# Tuning a nanobody against a rice acyl-CoA-binding domain

The binder covers a mostly helical surface, edged by loops, on the ACB domain of acyl-CoA-binding domain-containing protein 4 from Oryza sativa subsp. japonica. All structures and binding effects described here are inferred by computation, not observed.

Target: LDEEFSAASAFVAASAASGTSVPEQAQLQLYGLYKIATEGPCTAPQPSALKLKARAKWNAWHKLGAMPTEEAMQKYITVVDELFPNWSM

Starting nanobody: QVQLQESGGGLVQAGGSLRLSCAASGSISSHNSMGWYRQAPGKEREFVAAILSDGFIAYADSVKGRFTISRDNAKNTVYLQMNSLKPEDTAVYYCAVIRVFDDDYDYWGQGTQVTVSS

In silico complex, binder last:
Amino acid sequence: LDEEFSAASAFVAASAASGTSVPEQAQLQLYGLYKIATEGPCTAPQPSALKLKARAKWNAWHKLGAMPTEEAMQKYITVVDELFPNWSM
Amino acid sequence: QVQLQESGGGLVQAGGSLRLSCAASGSISSHNSMGWYRQAPGKEREFVAAILSDGFIAYADSVKGRFTISRDNAKNTVYLQMNSLKPEDTAVYYCAVIRVFDDDYDYWGQGTQVTVSS
């Protein structure tokens, strides 16, 4: 699981660097799952609503609550499979 | 290669209403984060309202309860319903596509003038 998650997150990072377009809603979902998988539940203070970009990212992480790390890794991989069906080939 | 076209501006008496529209076109995916900013003469551009791709909505304190942002995702169009308008709301209103994961560049429209007479 950890190995698959690491491979999926590396693929996402490489796709972003190559300019591959991913819908922002999917980017937010991956961000939140990545933060749970790597840092656990959100303990960061809520940014001001006027700091729109920071607040969007915080919301994506915070809304996942106390999701277990292993669940977050699996869901992350599932989203990557949906976005990039052949990513692991 | 995103283009934004604002419409719906004009002259209105205090207490009146206007509805602004902004259509996004070009190399853009659906369900974008979009918002409205405004700039009055002699002032810096200020935030008015935004609706993010995940549905989060924010308003500046000065417009809460009077302005409502909404979106038609099928048309890549954002709306700003402005009620109970005050002379202080007079400004050029700019539409923006807000890019949460790209620090380099938001996309901006050319602006539409809103003038509220007393």

Numbering is sequential along each chain, not by an antibody scheme. Each step changes the nanobody and is compared with the incumbent, the best design so far.

## Step 1

What does L52F/V100Y, in CDR2 and CDR3, do to the starting design?

Prediction: Computed binding goes down sharply, with no reliable pose. In the incumbent, binder L52 touches target A56, while V100 nestles among target E24, K53, A56 and K57. Either aromatic ring may be too bulky.

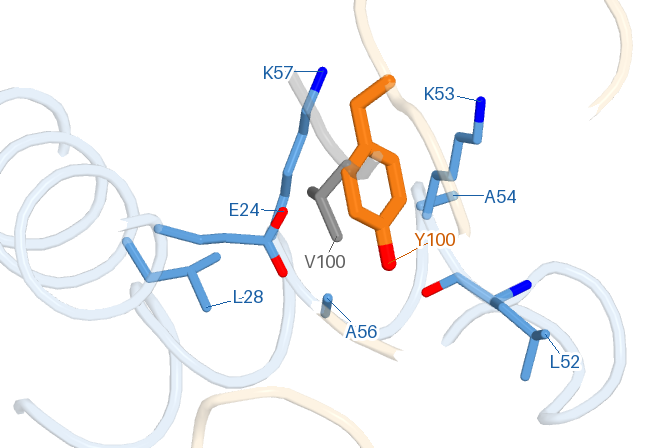
V100Y overlaid on the earlier pose near target E24, K53, A56 and K57, with the old side chain gray, the new orange and target residues blue. Throughout, dashed lines are the polar contacts of just the one model drawn; only those that persist from model to model count as bonds in the text.

## Step 2

How does I98G/R99F/D103P fare in CDR3?

Prediction: It underperforms badly in silico and cannot be placed confidently. Binder I98 normally rests against target K53, which R99 hydrogen-bonds through its backbone and D103 grazes. Flexible glycine and rigid proline could both reshape the loop.

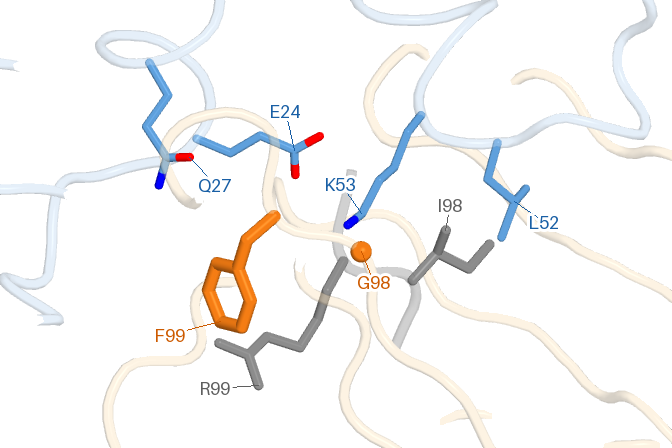
R99F and I98G beside target E24, Q27, L52 and K53.

## Step 3

What comes of F56Y in CDR2?

Prediction: The change is predicted to be tolerated, with essentially level binding. The binder's ring still lies against target R55, and tyrosine adds a hydrogen bond to it, without evident benefit. The starting design remains the incumbent.

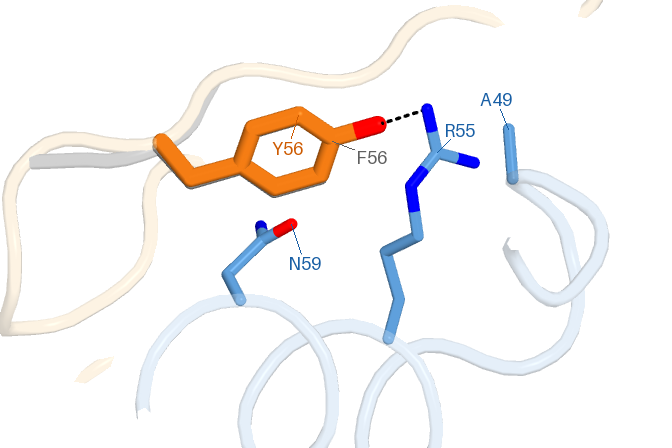
F56Y beside target A49, R55 and N59.

## Step 4

What about S29K/F101I, in CDR1 and CDR3?

Prediction: The pair is predicted to be severely damaging, leaving the pose uncertain. Binder S29 has no steady contact to lose, whereas F101 lies against target Q27, L28, Y31 and K57. Losing that ring is the likelier cause, though it is not isolated here.

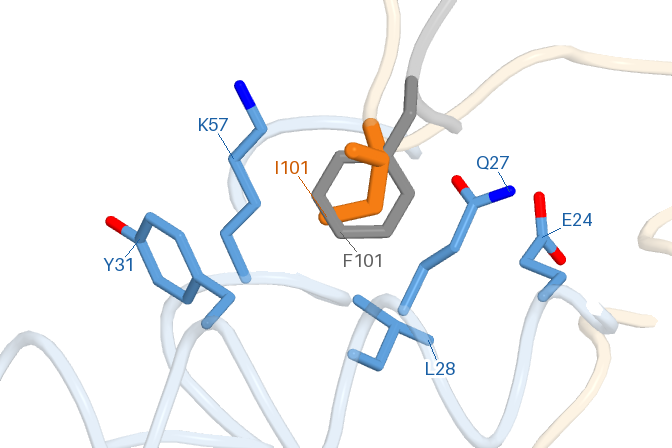
F101I among target Q27, L28, Y31 and K57.

## Step 5

How does F56Y/I57A/R99N, across CDR2 and CDR3, compare?

Prediction: This variant is predicted to bind far more weakly, and no dependable pose emerges. F56Y was neutral alone, pointing toward the other changes. Binder I57 has no steady target contact and R99 bonds through its backbone, so the cost may lie in loop shape.

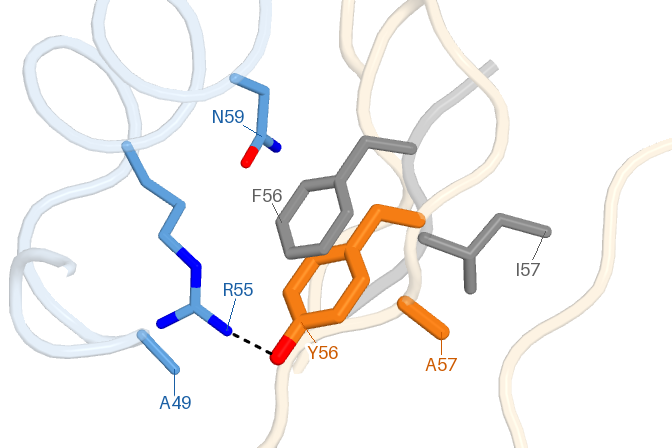
F56Y and I57A near target A49, R55 and N59.

## Step 6

What follows from S53Y/A58V/V100D, in the same loops?

Prediction: Computed binding drops steeply, and placement becomes unreliable. In the incumbent, binder S53 and V100 both hydrogen-bond to target E24, while A58 skims target A49 and L52. Tyrosine could crowd E24 and aspartate could repel it.

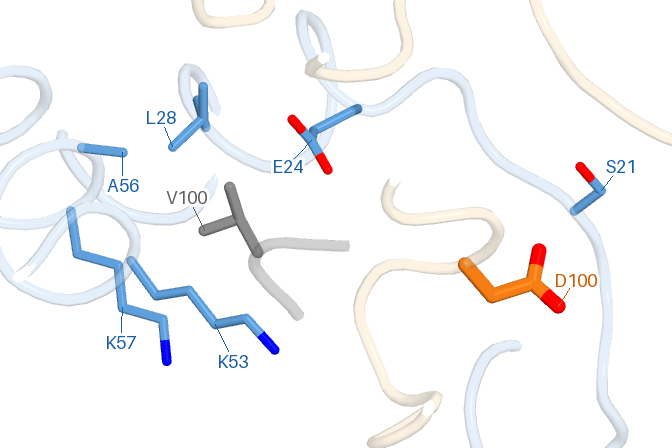
V100D overlaid on the earlier pose near target E24, K53, A56 and K57.

## Step 7

Where does R99Q/F101N/D102Y, in CDR3, leave the design?

Prediction: It underperforms by a wide margin in silico, without a trustworthy pose. Binder R99 and D102 ordinarily meet target K53, the latter only faintly. Small, polar asparagine probably cannot replace F101's broad contact, but the changes cannot be separated.

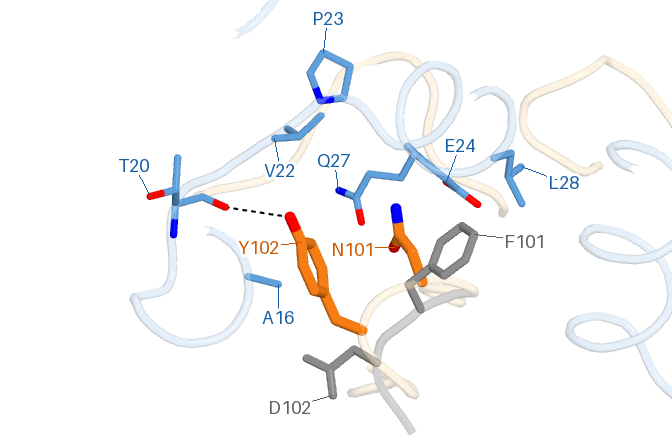
F101N and D102Y near target P23, E24, Q27 and L28.

## Step 8

What does F101Q do alone?

Prediction: It is predicted to be highly damaging, and the pose is again unresolved. This isolates binder position 101. The patch formed by target Q27, L28, Y31 and K57 seems to need a large, flat, nonpolar partner, consistent with the isoleucine and asparagine variants.

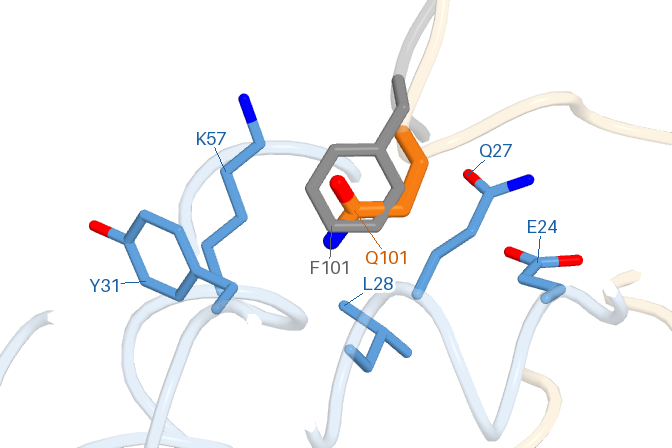
F101Q among target Q27, L28, Y31 and K57.

## Step 9

How does S29H fare in CDR1?

Prediction: The variant is predicted to bind more tightly and becomes the incumbent. Where the binder's serine makes no lasting contact, histidine hydrogen-bonds to target S21 and lies along S21, V22 and P23. Its polar ring apparently extends the interface onto this loop.

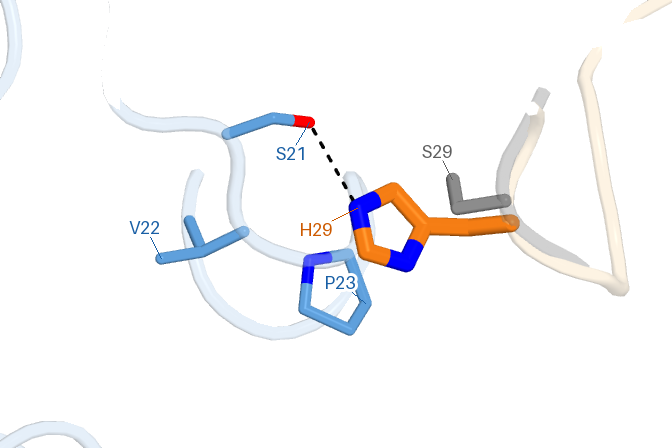
S29H beside target S21, V22 and P23.

## Step 10

What happens with H29F/I98Q/D103Y, in CDR1 and CDR3?

Prediction: Computed binding goes down heavily, with no credible pose. Phenylalanine cannot make binder H29's hydrogen bond to target S21. The other changes alter I98's nonpolar contact with target K53 and remove the nearby charge of D103. Any could contribute.

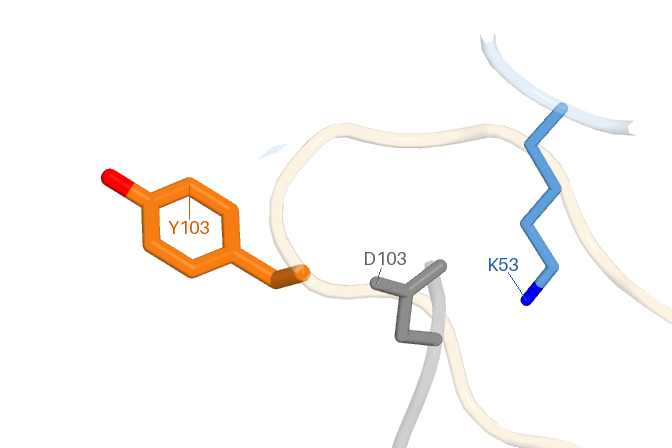
D103Y overlaid on the earlier pose beside target K53.

## Step 11

What is the effect of R99V/V100I/D103E in CDR3?

Prediction: It outperforms the incumbent in silico and replaces it. Binder V99 keeps the backbone hydrogen bond to target K53, and binder D102 gains one. I100 retains valine's packing but loses the backbone bond to target E24. The longer E103 forms a salt bridge with target K57, a plausible benefit, though credit belongs to the set.

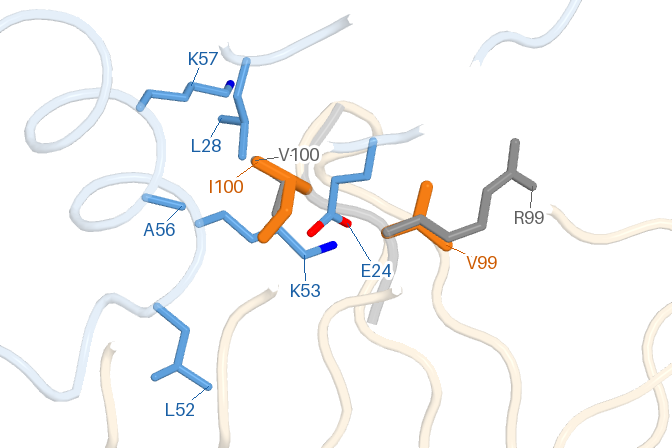
V100I and R99V near target E24, K53, A56 and K57.

## Step 12

What does the reversion H29S do?

Prediction: It is predicted to bind more weakly. The binder loses its hydrogen bonds to target S21 and its contact along S21, V22 and P23. Although binder I100 gains a backbone bond to target E24, the result supports keeping histidine.

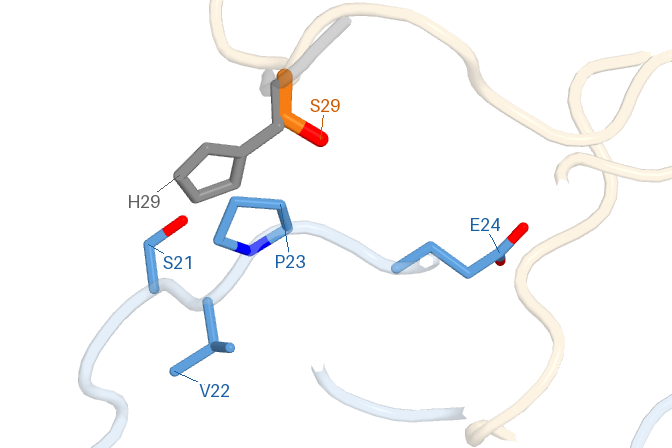
H29S beside target S21, V22, P23 and E24.

## Step 13

How does F56W compare in CDR2?

Prediction: Computed binding goes down markedly. Tryptophan touches target A49 and R55 just as phenylalanine does. Binder A58 loses contact with target A49, while I100 gains a backbone bond to target E24. These small shifts do not explain so large a drop.

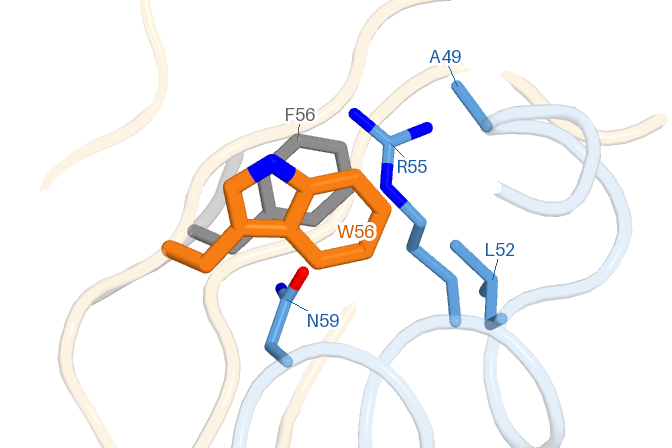
F56W near target A49, L52, R55 and N59.

## Step 14

What results from H31Y/I100M, in CDR1 and CDR3?

Prediction: The pair underperforms in silico. Binder Y31 only brushes target Q25, and M100 trades target K57 for L28. Binder S53 gains contact with target Q25, but binder L52 leaves target A56. Flexible methionine may fit less snugly than branched isoleucine.

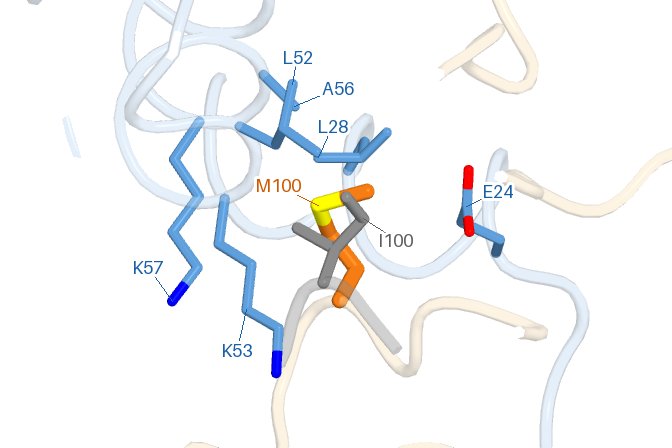
I100M among target E24, L28, K53, A56 and K57.

## Step 15

And S53H/I98Y, in CDR2 and CDR3?

Prediction: These changes are predicted to be damaging. Binder H53 touches target L28, giving up serine's hydrogen bonds to target E24 and Q25. Binder Y98 shifts from target K53 to target L52, and H29 lets go of target S21 and V22. New hydrogen bonds elsewhere, to target E24 and N59, apparently fail to compensate.

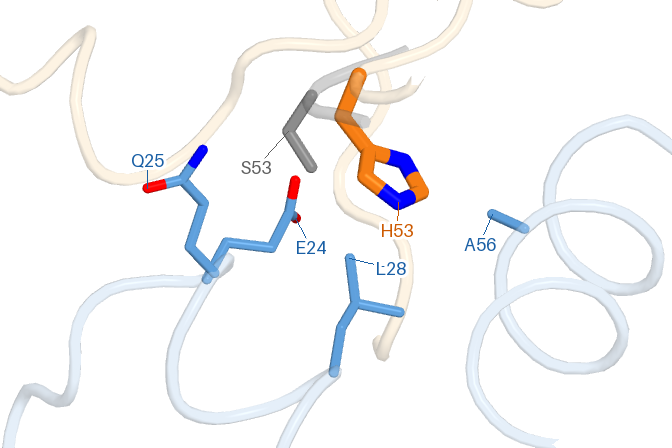
S53H near target E24, Q25, L28 and A56.

## Step 16

How does H31N/F56E fare, in CDR1 and CDR2?

Prediction: The pair is predicted to be advantageous and is kept. Binder E56 gives up target A49 but stays against target R55, adding a salt bridge to it and a hydrogen bond to target N59. Binder N31 grazes target E24 and Q25, and S53 settles against Q25. Charge pairing is the likelier explanation, though neither change is tested alone.

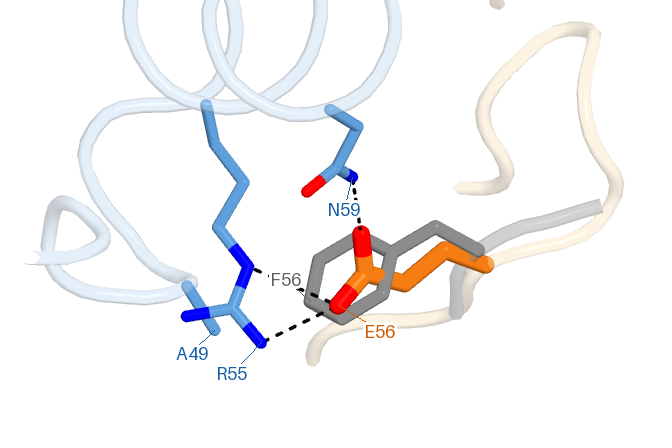
F56E beside target A49, R55 and N59.

## The best design

The overall best carries S29H/H31N/F56E/R99V/V100I/D103E. It far outperforms the start in silico, with a confidently modelled interface.

Final nanobody: QVQLQESGGGLVQAGGSLRLSCAASGSIHSNNSMGWYRQAPGKEREFVAAILSDGEIAYADSVKGRFTISRDNAKNTVYLQMNSLKPEDTAVYYCAVIVIFDEDYDYWGQGTQVTVSS

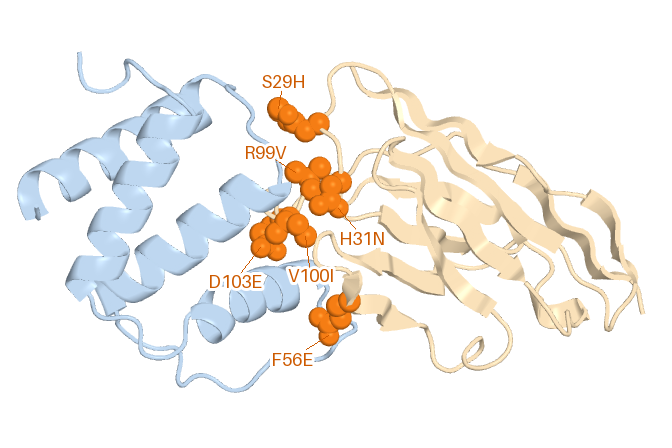
The final complex, with the target pale blue, the binder pale orange and side chains that differ from the start as orange spheres.

## What this target wants

The predictions favor a nonpolar center in the binder's CDR3: phenylalanine at 101 against target Q27, L28, Y31 and K57, with branched side chains at 98 and 100 against target K53. Binder F47, A50 and L52 cover target L52, although their individual worth is untested.

Around this center, the models favor acids facing the target's basic residues: binder E56 with R55, E103 with K57, and D106 with K53. They also favor histidine at binder position 29 for the target's S21 loop, and small hydroxyl side chains at 33 and 53 for target E24.

The clearest changes to avoid, each predicted to be damaging alone, are F101Q, F56W and H29S. Rings at binder positions 52, 53, 98 and 100, and aspartate or methionine at 100, also look unfavorable, but that evidence comes only from combined changes.